Client: An arginine on one helix of my target, a winged helix-turn-helix transcriptional regulator from Actinomycetes, meets both backbone and side chains of my nanobody's long binding loop. I'd like to understand the site around it.

Target: MICMTPPLDEAETARWAAWKRANDAVNAAVATAIADASGLSVADFSVLSRVVEHGGGRMAQQELGDMLGWQRARLSRHLGRMAERGLVDRDTDADRRRRVVVTEPGLRSLRAARPAHADAVRRALLAPTSSPGGDEFWATVVRLADRKDSRAGGAERGDGNRGP

Starting nanobody: QLQLVESGGGLVQPGGSLRLSCAASGFTFSFYMMAWVRQPHGKGLEYIATIFADGSSKWYSDSVKGRFTISRDNAKNTLYLQMNSLKPEDTAMYYCARLNFELMDSRSDYKGQGTQVTVSS

Predicted starting complex, target first:
């Protein structure tokens, strides 16, 4: 059976290429800002933020790997490098399961990254998309993000976090 | 609704002690790292003490290390700060904070309204 799906045309290819280039540029700007402010890579940031937010300061290494989508060996090597830099510790719980523990320097680095991350996102993405038509663009982006096979969301939604 | 309510502030002489409390509601307190943050009048925020969700580890800024003790009672949803050997430079608004580090988001930690500590010279 021969597939008859046509390739992307010139206009479709241009839009796909523009999307990829824009995404790469925004991610690069964010990564640079985080590194300059904190010394953290995006991978370091991803580990630290999850251990703090989801682990309350420590969490099982396997759970962290599952959340990150990393294979066990990759995570182990990355955590080793982070530990050498003083960003995390590793220990073993009562059930002999390996855990990742945030350190005080790790938390300080994570805090230092927060304003730089926000500034980079605003400058690289939010400001350029705030012109007329920006609301329609963001409505579309939200619809794409909400599709069933592309779900990615925080577990907590604080509806009353600014109560009177 | 998520609330953090600080109490226990007041006027105290240098060398004195105070114990601050923070009542937490509207979220599962035992899941989150917590901190005490202070803001002297006209100055920026300073994170002075941080505690793990299970209470197993605690960290202090150099400005308060050895004098202040953070603690939590997860059964009572309450965070504490014992402040000893108070100095005039400890005068500040003190806030209880829940640390937030959402993926892809740099939102500020959630803080209460604060309690004033004044150390008279």
């Amino acid at each position: 059976m021969i597939c008859m799906t046509p390739p992307l045309d010139e206009a479709e290819t241009a839009r796909w290429a523009a999307w990829k280039r824009a995404n790469d540029a925004v991610n690069a700007a964010v990564a640079t800002a985080i590194a300059d402010a904190s010394g953290l890579s995006v991978a370091d940031f991803s580990v630290l933020s999850r251990v703090v937010e989801h682990g309350g300061g420590r969490m099982a290494q396997q759970e962290l790997g599952d959340m990150l989508g990393w294979q066990r060996a990759r995570l182990s090597r990355h955590l080793g490098r982070m530990a050498e830099r003083g960003l995390v510790d590793r220990d073993t719980d009562a059930d002999r399961r390996r855990r990742v523990v945030v350190t005080e320097p790790g938390l300080r680095s994570l805090r230092a990254a927060r304003p730089a991350h926000a500034d980079a996102v605003r400058r690289a993405l939010l400001a350029p998309t705030s012109s007329p038509g920006g609301d329609e663009f963001w409505a579309t982006v939200v619809r794409l993000a909400d599709r069933k096979d592309s779900r990615a969301g925080g577990a907590e939604r604080g509806d009353g976090n600014r109560g009177p | 609704q998520l609330q953090l309510v600080e109490s226990g502030g007041g006027l105290v002489q240098p060398g004195g002690s105070l114990r601050l409390s923070c009542a937490a509601s509207g979220f599962t307190f035992s899941f989150y790292m917590m901190a005490w943050v202070r803001q002297p009048h006209g100055k920026g925020l300073e994170y002075i003490a941080t505690i793990f969700a299970d209470g197993s580890s605690k960290w202090y800024s150099d400005s308060v290390k050895g004098r202040f003790t953070i603690s939590r009672d997860n059964a009572k949803n309450t965070l504490y700060l014992q402040m000893n050997s108070l100095k005039p430079e400890d005068t500040a608004m003190y806030y209880c904070a829940r640390l937030n580090f959402e993926l892809m988001d740099s939102r500020s930690d959630y803080k209460g309204q604060g309690t004033q500590v004044t150390v008279s010279s």

Consultant: The structures here are modeled, so read every effect on binding as a prediction rather than a measurement. Numbering runs sequentially along each chain, without an antibody scheme. Your arginine is Arg114. The binder's Phe101 lies against it, among target Ser49, Val52, Leu107, Leu110 and Arg111. Nearby, binder Phe52 and Trp59 cover the target strand carrying Val101 and Val102.

Client: What happens on changing the binder's glutamate 102 to serine?

Consultant: That swap is expected to hurt badly. Glu102 sits near the target's Glu53, so removing a negative charge looks sensible, yet the variant has no reliably modeled placement on the target. The contacts don't explain why.

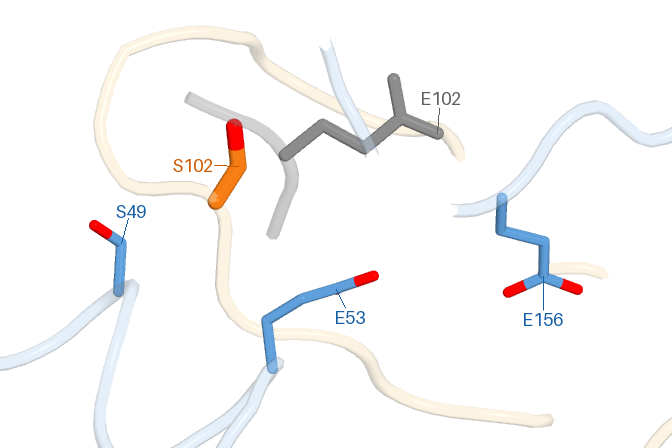
Glutamate 102 to serine is overlaid on the earlier pose, with the old side chain gray, the new one orange and target Ser49, Glu53 and Glu156 blue. Dashes in these pictures mark polar contacts in a single prediction; only those that persist from model to model count as bonds in the text.

Client: How about threonine 50 to aspartate with leucine 99 to tryptophan?

Consultant: Expect the pair to hurt a great deal. Binder Leu99 rests against Leu107 on a target helix, which Thr50 just grazes, and afterward no convincing complex emerges. A charge and a bulky ring may both fit poorly beside that leucine, but their effects can't be separated.

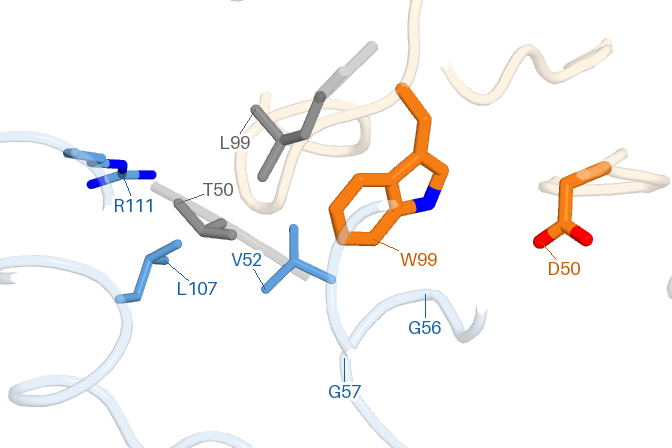
Leucine 99 to tryptophan and threonine 50 to aspartate appear with target Val52, Leu107 and Arg111.

Client: And serine 57 to aspartate with arginine 98 to lysine?

Consultant: This variant is also expected to hurt severely. Binder Ser57 only brushes target Arg58, and Arg98 has no consistent target contact, yet the binding geometry becomes uncertain. Aspartate may be the wrong charge here, or Arg98 may support the binder's own loop.

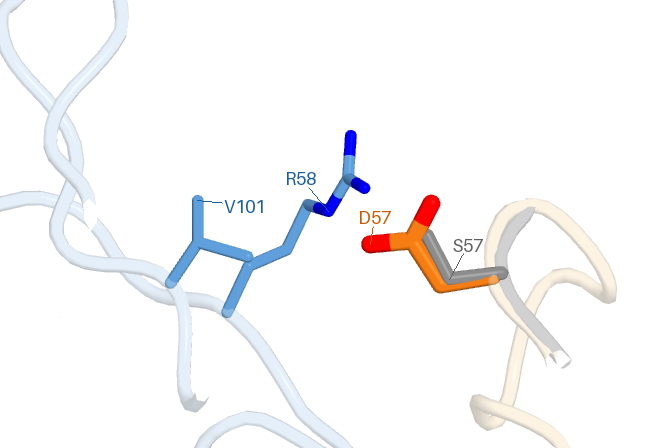
Serine 57 to aspartate is laid onto the earlier pose beside target Arg58 and Val101.

Client: What about serine 106 to glycine plus serine 108 to phenylalanine?

Consultant: Together they are expected to hurt considerably. Binder Ser106 hydrogen-bonds to target His117 and lies against Ala118, while Ser108 skims target Arg114. The variant can't be placed with confidence, leaving no new contacts to show which swap is responsible.

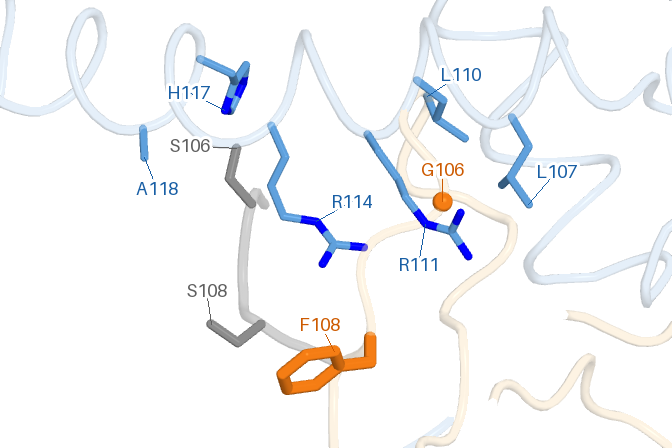
Serine 106 to glycine and serine 108 to phenylalanine are overlaid on the earlier pose near target Arg114, His117 and Ala118.

Client: Suppose the only swap is serine 57 to arginine.

Consultant: That is expected to help. Where serine hardly reaches the target, arginine forms a salt bridge with its Asp89 and lies along its Val101, both on strands. Those gains apparently outweigh having a positive charge close to target Arg58. This variant becomes the current lead.

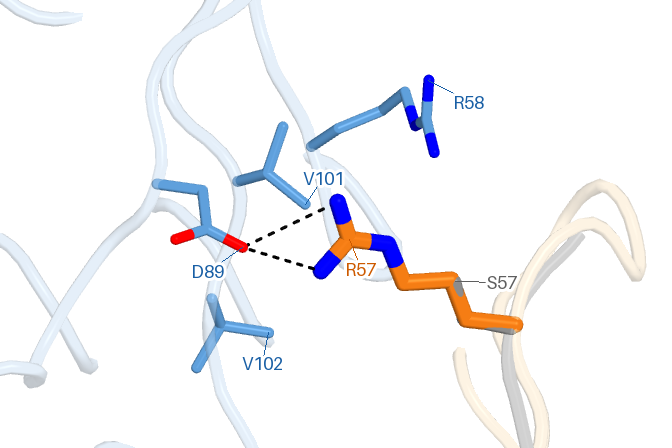
Serine 57 to arginine is shown with target Arg58, Asp89, Val101 and Val102.

Client: From there, what of phenylalanine 52 to valine with asparagine 100 to tyrosine?

Consultant: They are expected to hurt sharply. Binder Phe52 covers target Gly57, Val101 and Val102, and Asn100 has a backbone hydrogen bond with target Arg114. With both replaced, no dependable arrangement appears. Valine may be too short to cover that patch, though tyrosine could also disturb the loop.

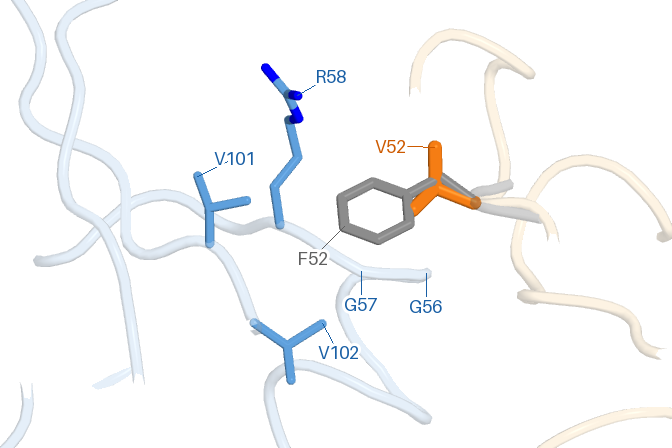
Phenylalanine 52 to valine is superimposed on the earlier pose near target Gly57, Val101 and Val102.

Client: How does phenylalanine 31 to lysine fare with serine 108 to aspartate?

Consultant: This combination is expected to help, and both swaps enter the current lead. Asp108 turns a glancing contact with target Arg114 into a salt bridge, alongside the one from binder Asp109. Lys31, like the phenylalanine before it, only skirts the target around Glu53 and Gly56. The salt bridge is the more visible explanation, but neither swap is assessed alone.

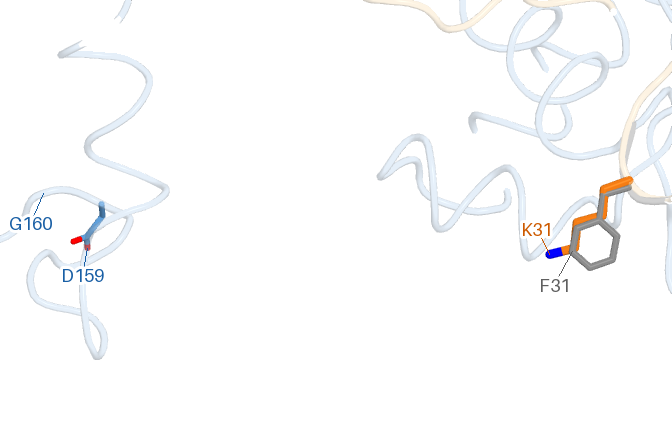
Phenylalanine 31 to lysine is drawn with target Asp159 and Gly160.

Client: What about arginine 57 to asparagine and tryptophan 59 to asparagine?

Consultant: Expect them to hurt heavily. In the current lead, Arg57 pairs with target Asp89, and Trp59 spreads across target Val102, Thr103, Glu104 and Leu107. The variant has no trustworthy docked position. Short, neutral asparagines probably replace neither the charge nor the broad ring.

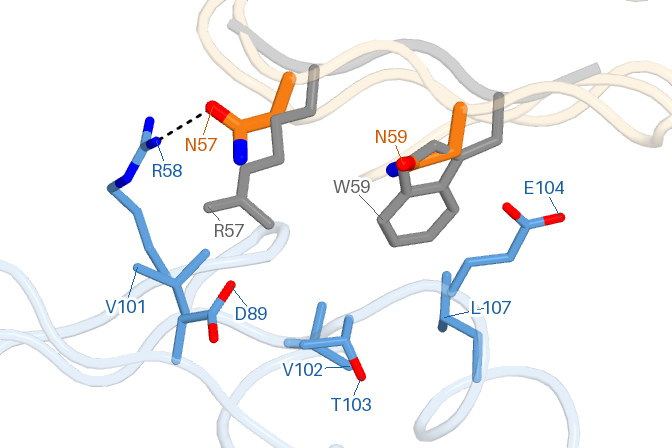
Arginine 57 to asparagine and tryptophan 59 to asparagine appear with target Asp89, Val102, Glu104 and Leu107.

Client: And phenylalanine 52 to asparagine with arginine 57 to serine?

Consultant: That too is expected to hurt greatly. It removes the ring lying on target Gly57, Val101 and Val102, along with the charge facing Asp89, and the binder's placement becomes unclear. The starting design docks with Ser57, which casts suspicion on Asn52 without isolating it.

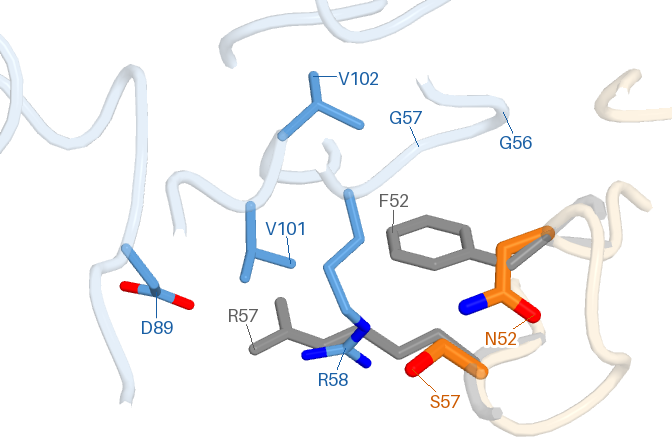
Arginine 57 to serine and phenylalanine 52 to asparagine are laid onto the earlier pose by target Gly57, Asp89, Val101 and Val102.

Client: What if it's phenylalanine 52 to leucine, with aspartate 108 to valine?

Consultant: The pair is expected to hurt substantially. Leu52 keeps contact with target Gly57 but loses Val101 and Val102, and binder Val108 merely brushes target Arg114, with no salt bridge. Although Arg57 settles against target Asp89, packing loosens elsewhere: Trp59 from target Val102, Leu99 from target Val52, and Phe101 from target Ser49. Being hydrophobic may not be enough at position 52, though the other swap could contribute.

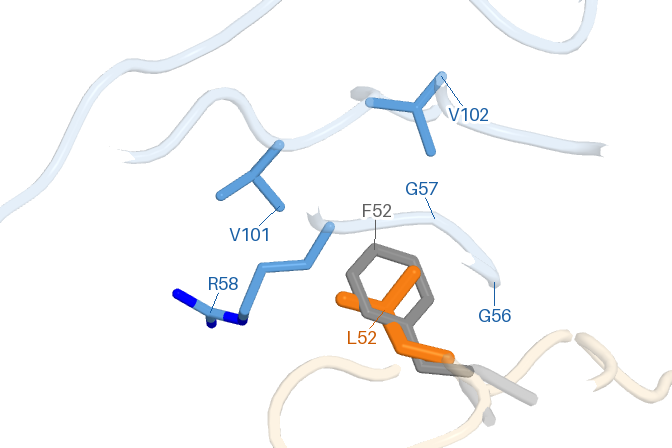
Phenylalanine 52 to leucine is shown beside target Gly57, Val101 and Val102.

Client: How about combining glutamate 102 to serine with serine 106 to glycine?

Consultant: Here the swaps are expected to help, and the current lead takes both. Ser102 keeps the backbone hydrogen bond with target Glu53 while removing the neighboring negative charge. Gly106 gives up the hydrogen bond to target His117, and binder Phe52 gains contact with target Arg58. Relief of repulsion is plausible but incomplete, since Ser102 alone fares so poorly in the starting design. Its effect seems to depend on Gly106 or on the swaps already carried forward.

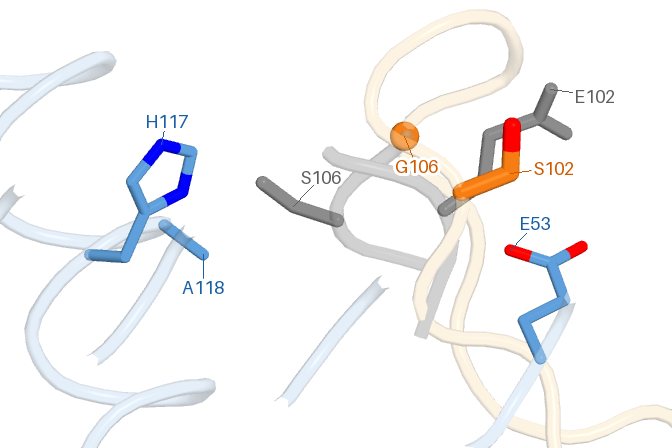
Glutamate 102 to serine and serine 106 to glycine are drawn with target Glu53, His117 and Ala118.

Client: What comes of tyrosine 32 to histidine and aspartate 108 to tryptophan?

Consultant: Little change is expected, so the current lead stays. Binder position 32 remains at the fringe, near target Glu53. Trp108 loses the salt bridge but lies against target Arg114, Pro115 and Ala118, while binder Leu103 picks up target His117. The added packing may offset the lost charge pairing.

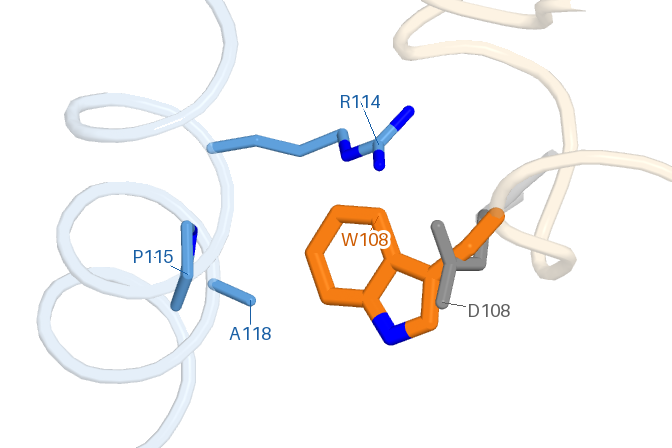
Aspartate 108 to tryptophan appears beside target Arg114, Pro115 and Ala118.

Client: And alanine 35 to tyrosine?

Consultant: It is expected neither to help nor to hurt, and isn't kept. Ala35 has no lasting target contact, and tyrosine only just reaches target Arg111. Binder Arg107 gains a backbone hydrogen bond with target Arg114, but Phe52 loses its packing with target Arg58, as does Phe101 with target Leu107. These shifts may cancel.

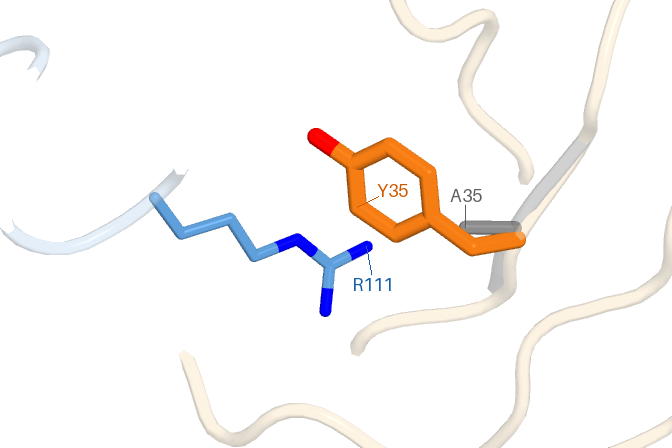
Alanine 35 to tyrosine is shown with target Arg111.

Client: What does arginine 57 to tyrosine do?

Consultant: On its own, it is expected to hurt badly. Tyrosine grazes target Arg58 and gives up both the salt bridge with Asp89 and the packing against Val101. Size alone evidently doesn't suffice, and the position seems to favor a flexible chain with a positive tip.

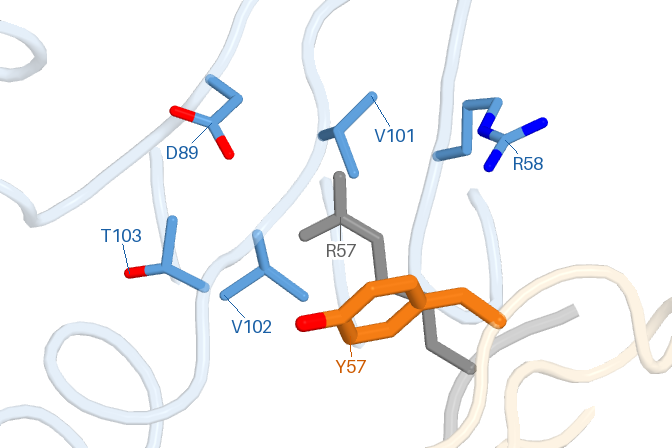
Arginine 57 to tyrosine is drawn among target Arg58, Asp89 and Val101.

Client: How about tyrosine 32 to isoleucine with arginine 107 to glycine?

Consultant: Predicted binding is about the same, and neither swap is carried forward. Before and after, binder positions 32 and 107 make only faint contact, with target Glu53 and Arg114 respectively, which may explain their tolerance. Binder Leu103 gains target His117, while Phe101 loses its backbone hydrogen bond with target Glu53.

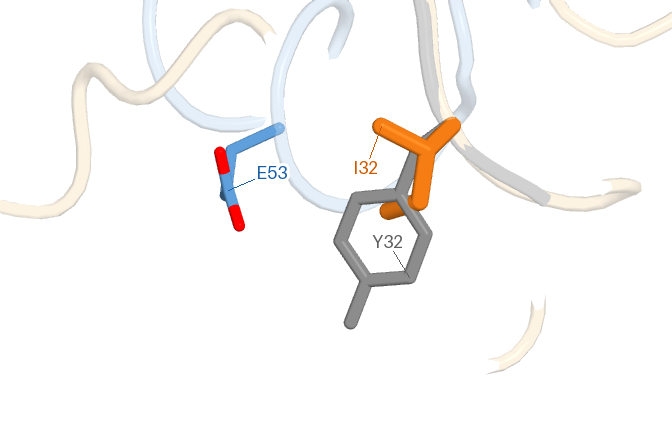
Tyrosine 32 to isoleucine appears next to target Glu53.

Client: And arginine 57 to methionine with leucine 99 to asparagine?

Consultant: These are expected to hurt a great deal. Met57 has no charge to offer target Asp89 and scarcely meets Val101. Polar Asn99 only skims target Leu107, where leucine fits closely. The adjoining loop suffers too: Asn100 and Phe101 lose their backbone hydrogen bonds with target Arg114 and Glu53, and Phe101 slips off target Ser49. Either swap could account for much of the drop.

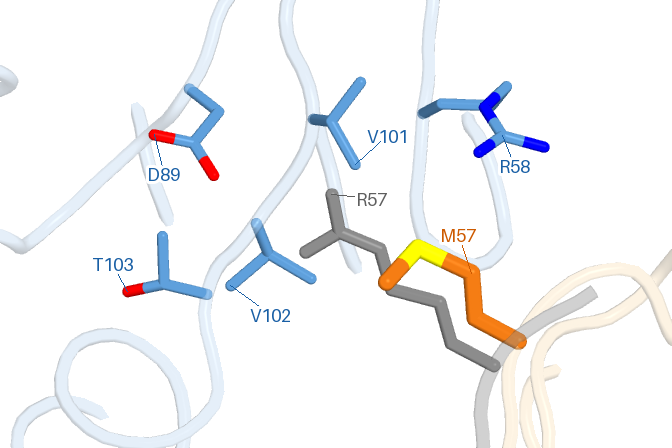
Arginine 57 to methionine is shown with target Arg58, Asp89 and Val101.

Client: Which variant ranks highest overall?

Consultant: The current lead, with phenylalanine 31 to lysine, serine 57 to arginine, glutamate 102 to serine, serine 106 to glycine and serine 108 to aspartate. It is predicted to bind far better than the start, and its interface is modeled with confidence.

Its sequence: QLQLVESGGGLVQPGGSLRLSCAASGFTFSKYMMAWVRQPHGKGLEYIATIFADGSRKWYSDSVKGRFTISRDNAKNTLYLQMNSLKPEDTAMYYCARLNFSLMDGRDDYKGQGTQVTVSS

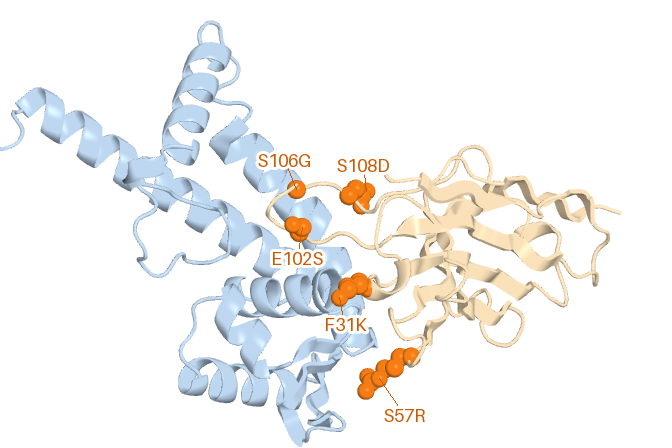
The whole final complex shows the target in pale blue, the binder in pale orange and the side chains that differ from the start as orange spheres.

Client: So what does this target want from a binder?

Consultant: The predictions favor a hydrophobic center edged with matching charges. The clearest preference, isolated by single swaps, is arginine at binder position 57, reaching target Asp89 across Val101. They also favor aromatic Phe52 and Trp59 over the target's strand valines and Leu99 against its Leu107, though that evidence comes from paired swaps. Binder Phe101 nestles between the target's helices, with Met33 and Tyr47 adding packing, but none of these is varied.

Target Arg114 pairs with binder Asp108 and Asp109, although tryptophan at 108 appears tolerable. Near target Glu53, neutral Ser102 is favored only in company with Gly106 and the other retained swaps. Binder positions 32, 35 and 107 seem permissive. Avoid giving up the arginine at 57, putting smaller or polar residues at 52 and 59, or making 99 bulky or polar.